# Side-chain changes in a nanobody against a DUF6894 protein

A loop glutamate stood out on the target, a DUF6894 domain-containing protein from Rhizobiaceae. The starting nanobody surrounded it with framework, CDR2 and CDR3 residues, and also reached nearby acidic and hydrophobic surfaces. All structures and effects reported here were computed, not measured.

Target: MPRFFFHILTRTNIIRDEEGTDLTDLGAARSEAIKDARGMMSMAIREGRDLSHRHIEICDAVGTLLLKVAFSEAYEPGD

Starting nanobody: QVQLVESGGGSVQAGGSLRLSCAASGSNFSILKLGWYRQAPGKQRELVAAISTSFYTNYADFVKGRFTISRDNAKNTVYLQMNSLKPEDTAVYYCKAIDYLLIDDDEDYDYWGQGTQVTVSS

Here is the predicted structure of the unmutated complex.
């Protein structure tokens, strides 16, 4: 099972994922990144903070960037 | 600030079992990524197991089915069940947490417990 690394890019920093997560494929990794972003943004709103400018970089074990997910992608346009 | 307190370490004979616990406070536990690391004397600290916010797990190769990481979000606690212990598992075991919500952009974002000793005798 491939291991994916979910690094979070803020305005001034990179929060590195040193452990990784074993997931079936990149689609599962994207879904996980979306769930993580939703969780973080939900809690941040309660504290009056806006994290929507953050991104998650999904990398493989050798550090190759596979996908970049904006936190703003975590909510769906509907209204 | 996240505070982490490990417990459950001790001495056992080879083939025995131990369950480590790590209680977390100072943040919302459900958004923490959690892990266990170990460090034997004269060796570098190494990843043992990690568990995501969505309960996905990964293990170091040396674990190979002997250890199980789990989390109980209602109790703000992460566990490491260690079975079939070997003398080579003797180390200080550390709990690690990453708190993405409390991190300022220019400060460290990972937190460590003080460690708990595990000693496995032949």
């Amino acid at each position: 099972m491939p291991r994916f690394f979910f690094h979070i890019l803020t305005r001034t920093n990179i929060i590195r994922d040193e452990e990784g997560t074993d997931l079936t494929d990149l689609g599962a990794a994207r879904s996980e990144a979306i769930k993580d972003a939703r969780g973080m943004m939900s809690m941040a709103i309660r504290e009056g903070r806006d994290l929507s400018h953050r991104h998650i970089e999904i990398c493989d074990a050798v550090g190759t960037l596979l996908l970049k997910v904006a936190f703003s992608e975590a909510y769906e346009p509907g209204d | 600030q996240v505070q982490l307190v490990e417990s459950g370490g001790g001495s056992v004979q080879a083939g025995g079992s131990l369950r480590l616990s790590c209680a977390a406070s100072g943040s919302n536990f459900s958004i923490l990524k959690l892990g266990w690391y170990r460090q034997a004397p004269g060796k570098q600290r190494e990843l043992v197991a990690a568990i995501s916010t969505s309960f996905y797990t990964n293990y170091a190769d040396f674990v190979k089915g002997r250890f199980t990481i789990s989390r109980d979000n209602a109790k703000n606690t992460v566990y490491l069940q260690m079975n079939s212990l070997k003398p080579e598992d003797t180390a200080v075991y550390y709990c690690k947490a990453i708190d993405y919500l409390l991190i300022d952009d220019d400060e460290d974002y990972d937190y460590w417990g003080q460690g708990t000793q595990v000693t496995v005798s032949s």

Numbering is sequential along each chain, with no antibody scheme. Changed residues belong to the nanobody, and their contact partners to the target.

## 1. L102Y

Leu102 in CDR3 only grazed the target's Arg49. Benchmarked against the starting design, L102Y ranked about equally for predicted binding and was set aside. The tyrosine packed against Glu47 and Arg49 and hydrogen-bonded to Glu47, but losses elsewhere in CDR3 may have offset this.

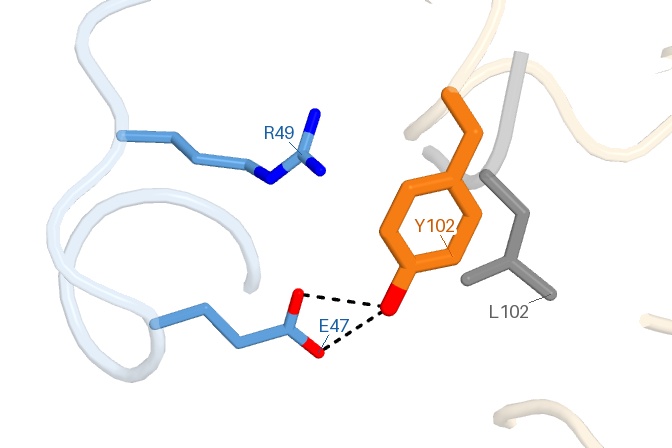
L102Y beside Glu47 and Arg49, with the old side chain gray, the new one orange and target residues blue. In every panel, a dashed line is a polar contact in that particular model; the text follows the consensus of the predictions, so the two can differ.

## 2. N58S and I98R

Asn58 in CDR2 lay against Arg3 and Asp22 and bonded to the Glu19 backbone, while Ile98 in CDR3 brushed Ile15, Arg16 and Glu19. The variant was predicted to bind better and became the working design. Ser58 added a hydrogen bond to the Gly20 backbone, and Arg98 packed against Ile15 and bonded to the Arg16 backbone. Either change could have been responsible.

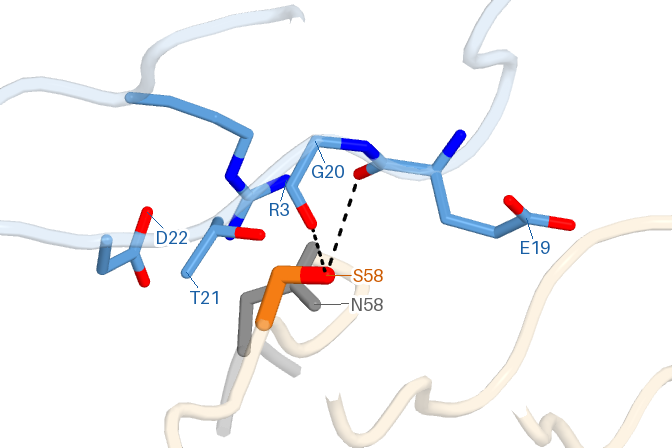
N58S with Arg3 and the Glu19 to Asp22 segment.

## 3. R98E and Y100V

Arg98 contacted Ile15 and Arg16, and Tyr100 in CDR3 rested on Ile8 and Met40. Modelled binding was far worse, and the pair was dropped. No reliable pose emerged. Glutamate may have been repelled by the acidic loop, or valine may have been too short for the hydrophobic patch.

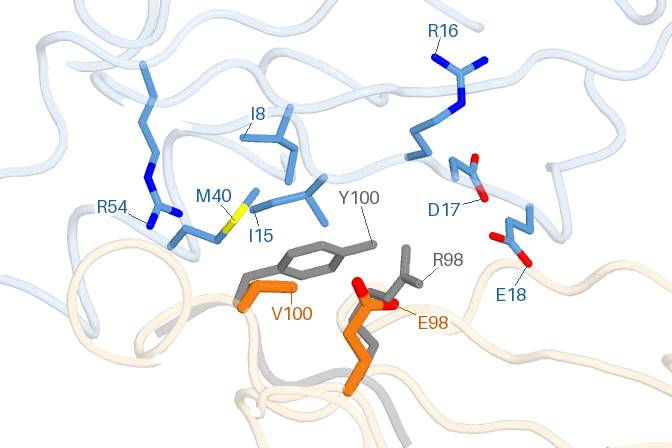
Y100V and R98E with Ile8, Ile15 to Glu18, Met40 and Arg54.

## 4. Y59W

Tyr59 in CDR2 hydrogen-bonded to Arg3 through its backbone. Y59W behaved as a weaker binder in the prediction and was discarded. Tryptophan kept the same bond, so the contacts did not explain the decline.

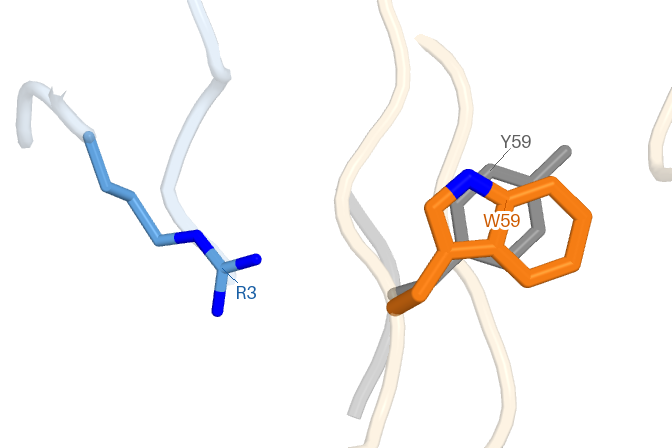
Y59W near Arg3.

## 5. D104E and D106E

Neither CDR3 aspartate had a stable partner. The variant ranked level with the working design for predicted binding and was not adopted. Glu104 reached Thr10, His53 and the Arg11 backbone to no evident benefit, while Glu106 remained unengaged.

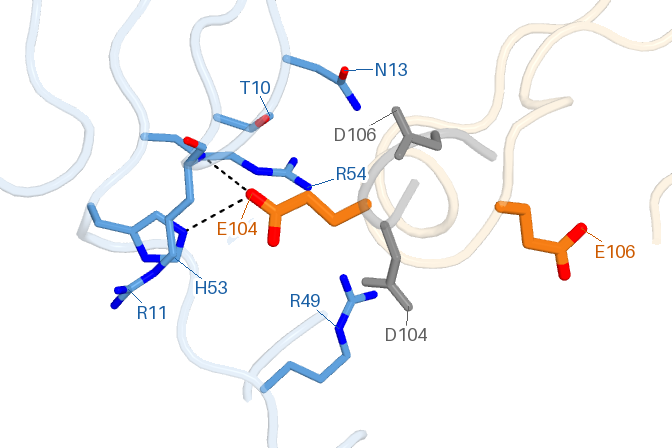
D104E and D106E with Thr10, Arg11, Asn13, Arg49, His53 and Arg54.

## 6. Y100L

Tyr100 lay on the hydrophobic side chains of Ile8 and Met40. Y100L was expected to bind better and was carried forward. Leucine packed against Met40, and its backbone bonded to Arg54. A smaller aliphatic side chain probably fitted this patch more comfortably than a ring.

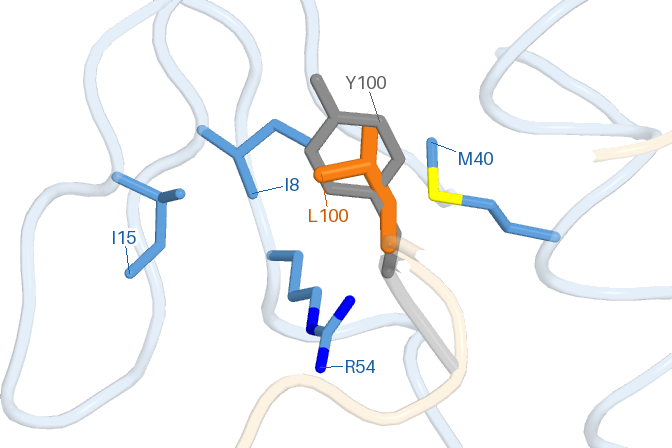
Y100L among Ile8, Ile15, Met40 and Arg54.

## 7. Y59D

Tyr59 still contributed its backbone bond to Arg3. Y59D bound about as well in the model, so tyrosine stayed. Aspartate added a salt bridge to Arg3 but approached the like-charged Asp22, and the two effects may have cancelled.

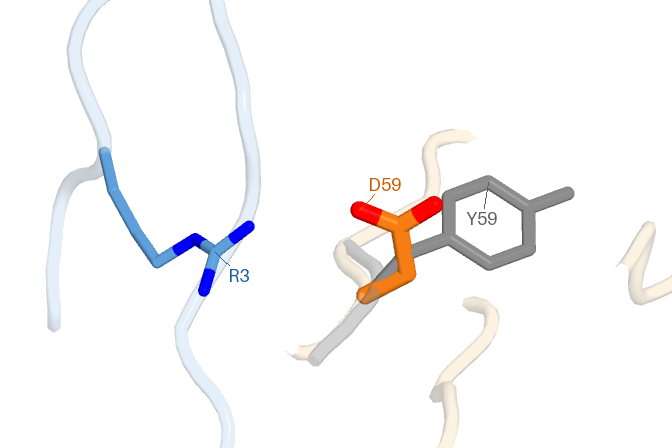
Y59D near Arg3.

## 8. S54W and D106E

Ser54 in CDR2 hydrogen-bonded to the helix residue Glu32, whereas Asp106 had no stable partner. The variant behaved as a poorer binder computationally and was dropped. Trp54 packed against Glu32 and Lys35 and bonded to Asp36, giving up the serine's bond. Glu106 again stayed unengaged, making tryptophan the likelier cause.

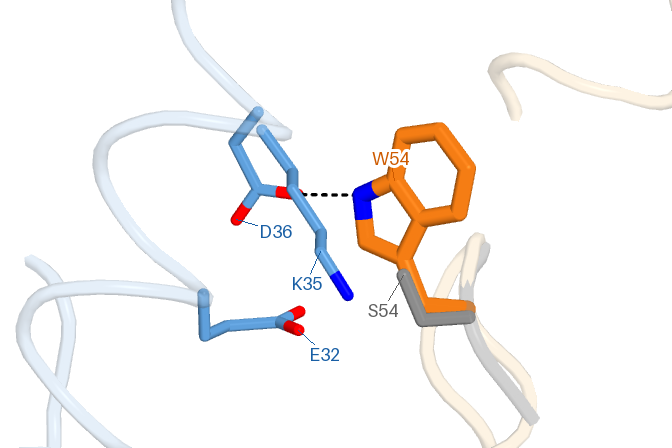
S54W with Glu32, Lys35 and Asp36.

## 9. D105Y

Asp105 in CDR3 touched and hydrogen-bonded to Thr12. Against the working design, D105Y ranked about equally for predicted binding and was not kept. Tyrosine bonded to Glu47 and Arg49 instead, and the nanobody's Lys33 lost a salt bridge to Glu19, apparently an even exchange.

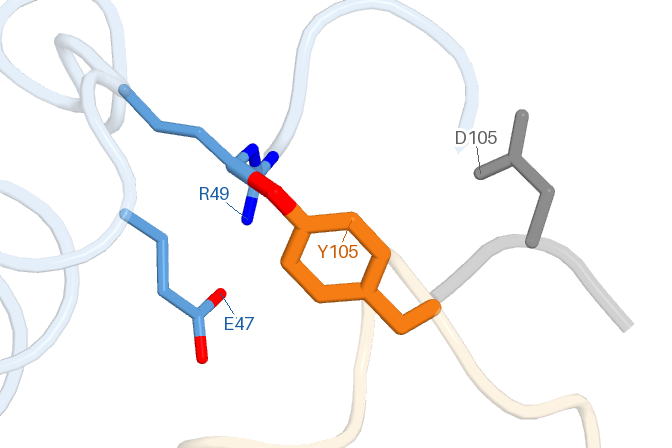
D105Y with Glu47 and Arg49, the old binder laid onto the new pose.

## 10. S58R and D105E

Ser58 touched Arg3 and bonded to the Glu19 and Gly20 backbones, and Asp105 engaged Thr12. Binding was expected to be about equal, and neither change was retained. Glu105 formed a salt bridge with Arg49. Arg58 packed along Glu19 to Thr21, but lost the Gly20 bond and brought positive charge near Arg3, possibly cancelling any gain.

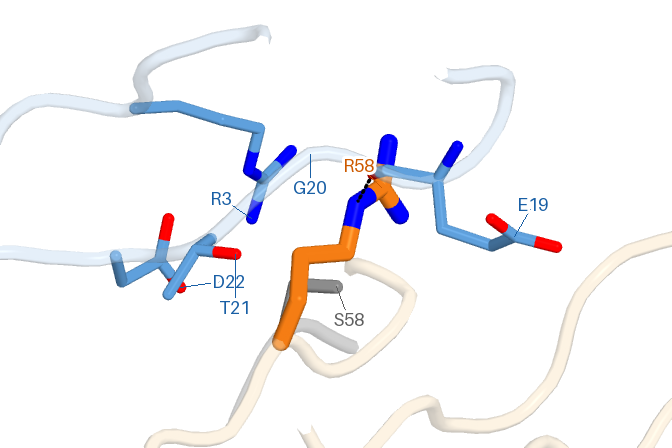
S58R with Arg3 and the Glu19 to Asp22 segment.

## 11. Y59R and R98S

Tyr59 bonded through its backbone to Arg3, and Arg98 to the backbone of Arg16. The variant bound worse in the model and was discarded. Arg59 preserved its bond, but Ser98 had no lasting contact. Serine was plausibly too short to reach the loop, although the effects were not separated.

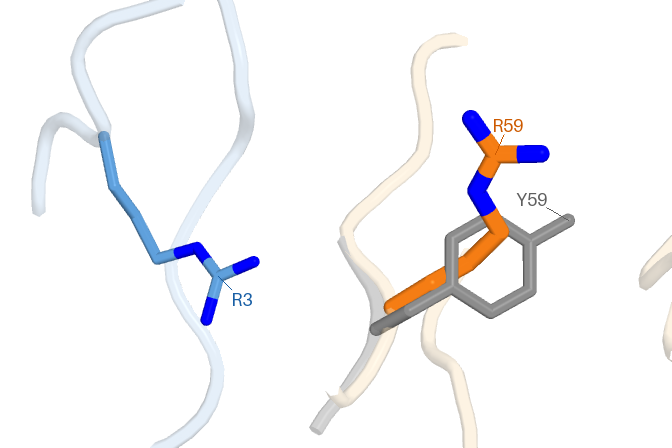
Y59R near Arg3.

## 12. S54Q

Ser54 supplied a hydrogen bond to Glu32. S54Q behaved as a weaker predicted binder, so serine stayed. Glutamine lay against Glu32 and Lys35 without that bond, and the nanobody's Tyr56 lost contact with Glu32. As with tryptophan, extra packing seemed a poor substitute for a short hydroxyl side chain.

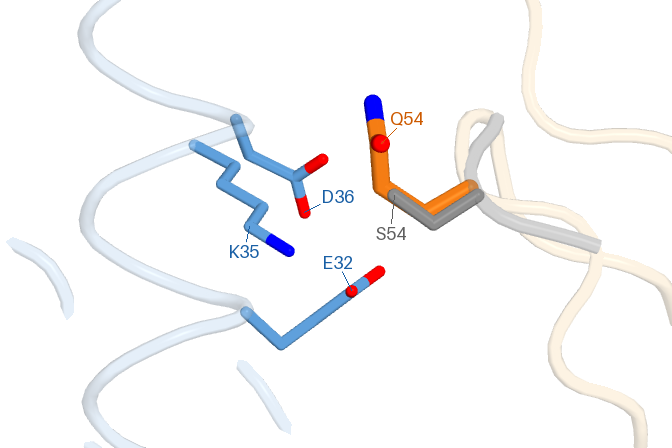
S54Q with Glu32, Lys35 and Asp36.

## 13. I31L and L102P

Ile31 in CDR1 barely reached Met43, and Leu102 had no stable partner. The variant ranked far above the working design for predicted binding and replaced it. Leu31 packed against Met40 and Met43, while Pro102 packed against Ile15 and bonded to Arg49 through its backbone. The nanobody's Arg98 gained salt bridges to Asp17 and Glu19. Better hydrophobic coverage and a stiffer CDR3 may both have contributed.

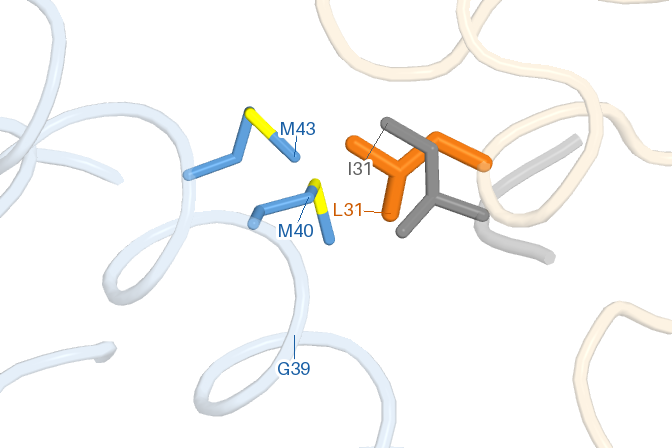
I31L with Gly39, Met40 and Met43.

## 14. L100F

Leu100 now touched Ile8 and Met40 and kept its backbone bond to Arg54. L100F was expected to bind far worse and was dropped. Phenylalanine held those contacts and added Ile15, but the nanobody's Arg98 lost its salt bridges and its Leu101 left Ala44. The ring probably displaced the surrounding loop.

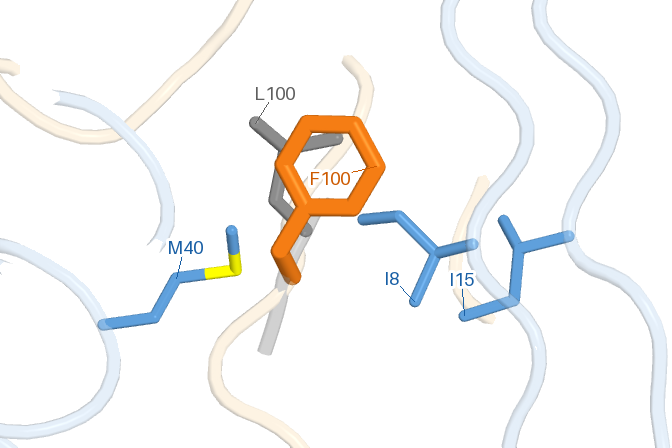
L100F among Ile8, Ile15 and Met40.

## 15. S52A and L100I

Ser52 in CDR2 hydrogen-bonded to Glu32, and Leu100 contacted Ile8, Met40 and Arg54. Modelled binding was worse, and the pair was not kept. Ala52, lacking a hydroxyl, merely grazed Thr21. Ile100 added Ile15 but lost the backbone bond to Arg54. Either lost bond could have mattered.

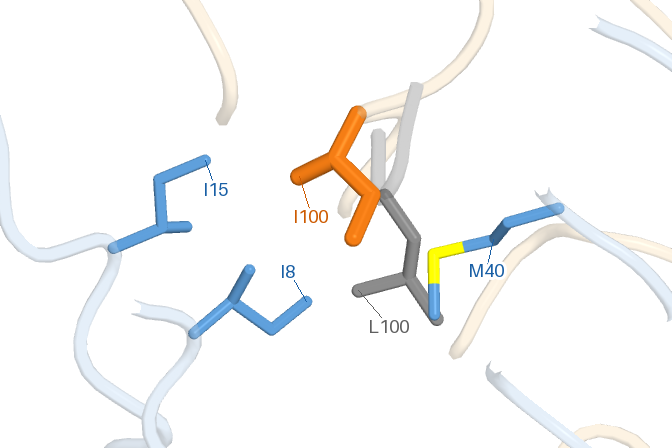
L100I among Ile8, Ile15 and Met40.

## 16. T53R and Y109Q

Thr53 in CDR2 bonded to Asp36, while Tyr109 in CDR3 packed against Ile15 and bonded to the Ile14 backbone. The variant behaved as a far weaker binder in the prediction and was discarded. Arg53 formed a salt bridge with Asp36, but Gln109 disengaged and the nanobody's Ser52 lost its Glu32 bond. Uncovering Ile15 or crowding CDR2 could have been the cause.

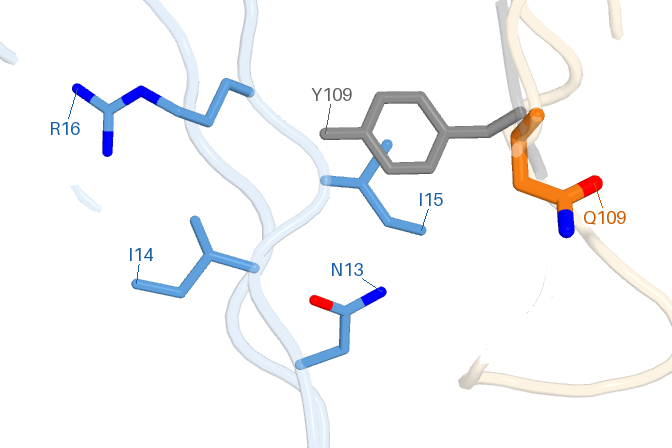
Y109Q with Asn13, Ile14, Ile15 and Arg16.

## 17. S52R

Ser52 retained its hydrogen bond to Glu32. S52R ranked below the working design for predicted binding and was set aside. Arginine reached Phe6 and Thr21 and formed salt bridges with Glu32 and Asp36. However, the nanobody's Thr53 lost its Asp36 bond and its Arg98 lost its salt bridges, suggesting that the bulk disturbed a better arrangement.

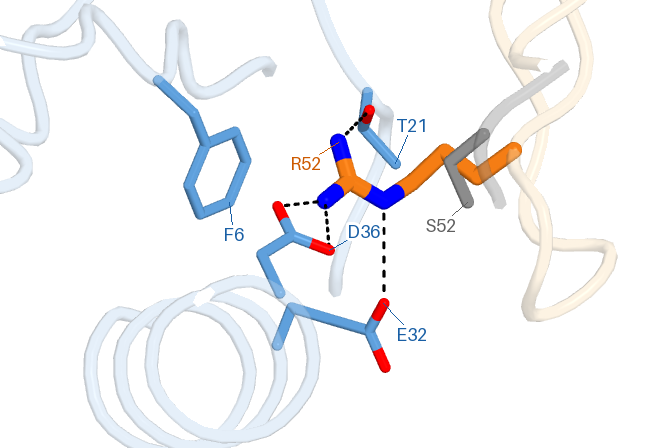
S52R with Phe6, Thr21, Glu32 and Asp36.

## The final design

The best design came from round 13 and carried I31L, N58S, I98R, Y100L and L102P. It was predicted to bind far better than the starting nanobody, with a confidently modelled interface.

Final nanobody: QVQLVESGGGSVQAGGSLRLSCAASGSNFSLLKLGWYRQAPGKQRELVAAISTSFYTSYADFVKGRFTISRDNAKNTVYLQMNSLKPEDTAVYYCKARDLLPIDDDEDYDYWGQGTQVTVSS

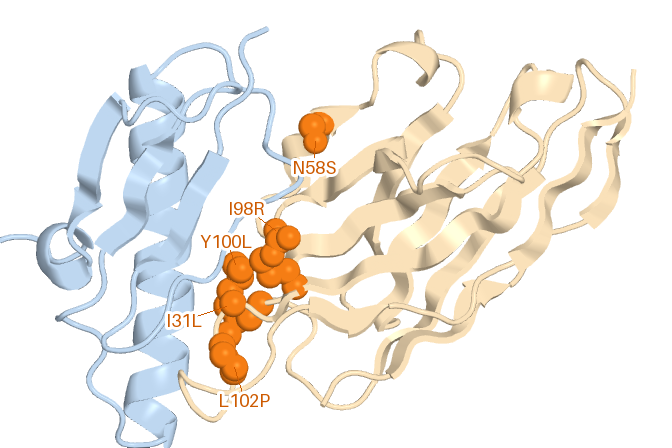
The final complex, with the target pale blue, the binder pale orange and side chains that differ from the start as orange spheres.

## What the predictions favored

At the target's Asp17 and Glu19, the predictions favored positive charge, supplied by the nanobody's Lys33, Lys96 and Arg98. Its Tyr37, Leu47 and Ala50 also enclosed Glu19, although of these six positions only 98 was varied.

The target's Ile8, Ile15, Met40, Met43 and Ala44 were best covered by nonpolar side chains: the nanobody's Leu31, Leu100, Leu101, Pro102 and Tyr109. Leucine at position 100 had the most direct support. Against the target's Glu32 and Asp36, short hydroxyl side chains at nanobody positions 52 to 54 were preferred.

The predictions argued against rings at position 100, bulky residues at 52 and 54, and tryptophan at 59. Variants that removed Arg98 or Tyr109 also fared worse, though always alongside another change. New contacts from positions 104 and 105 brought no clear gain, and added contacts generally did not pay when they displaced established ones.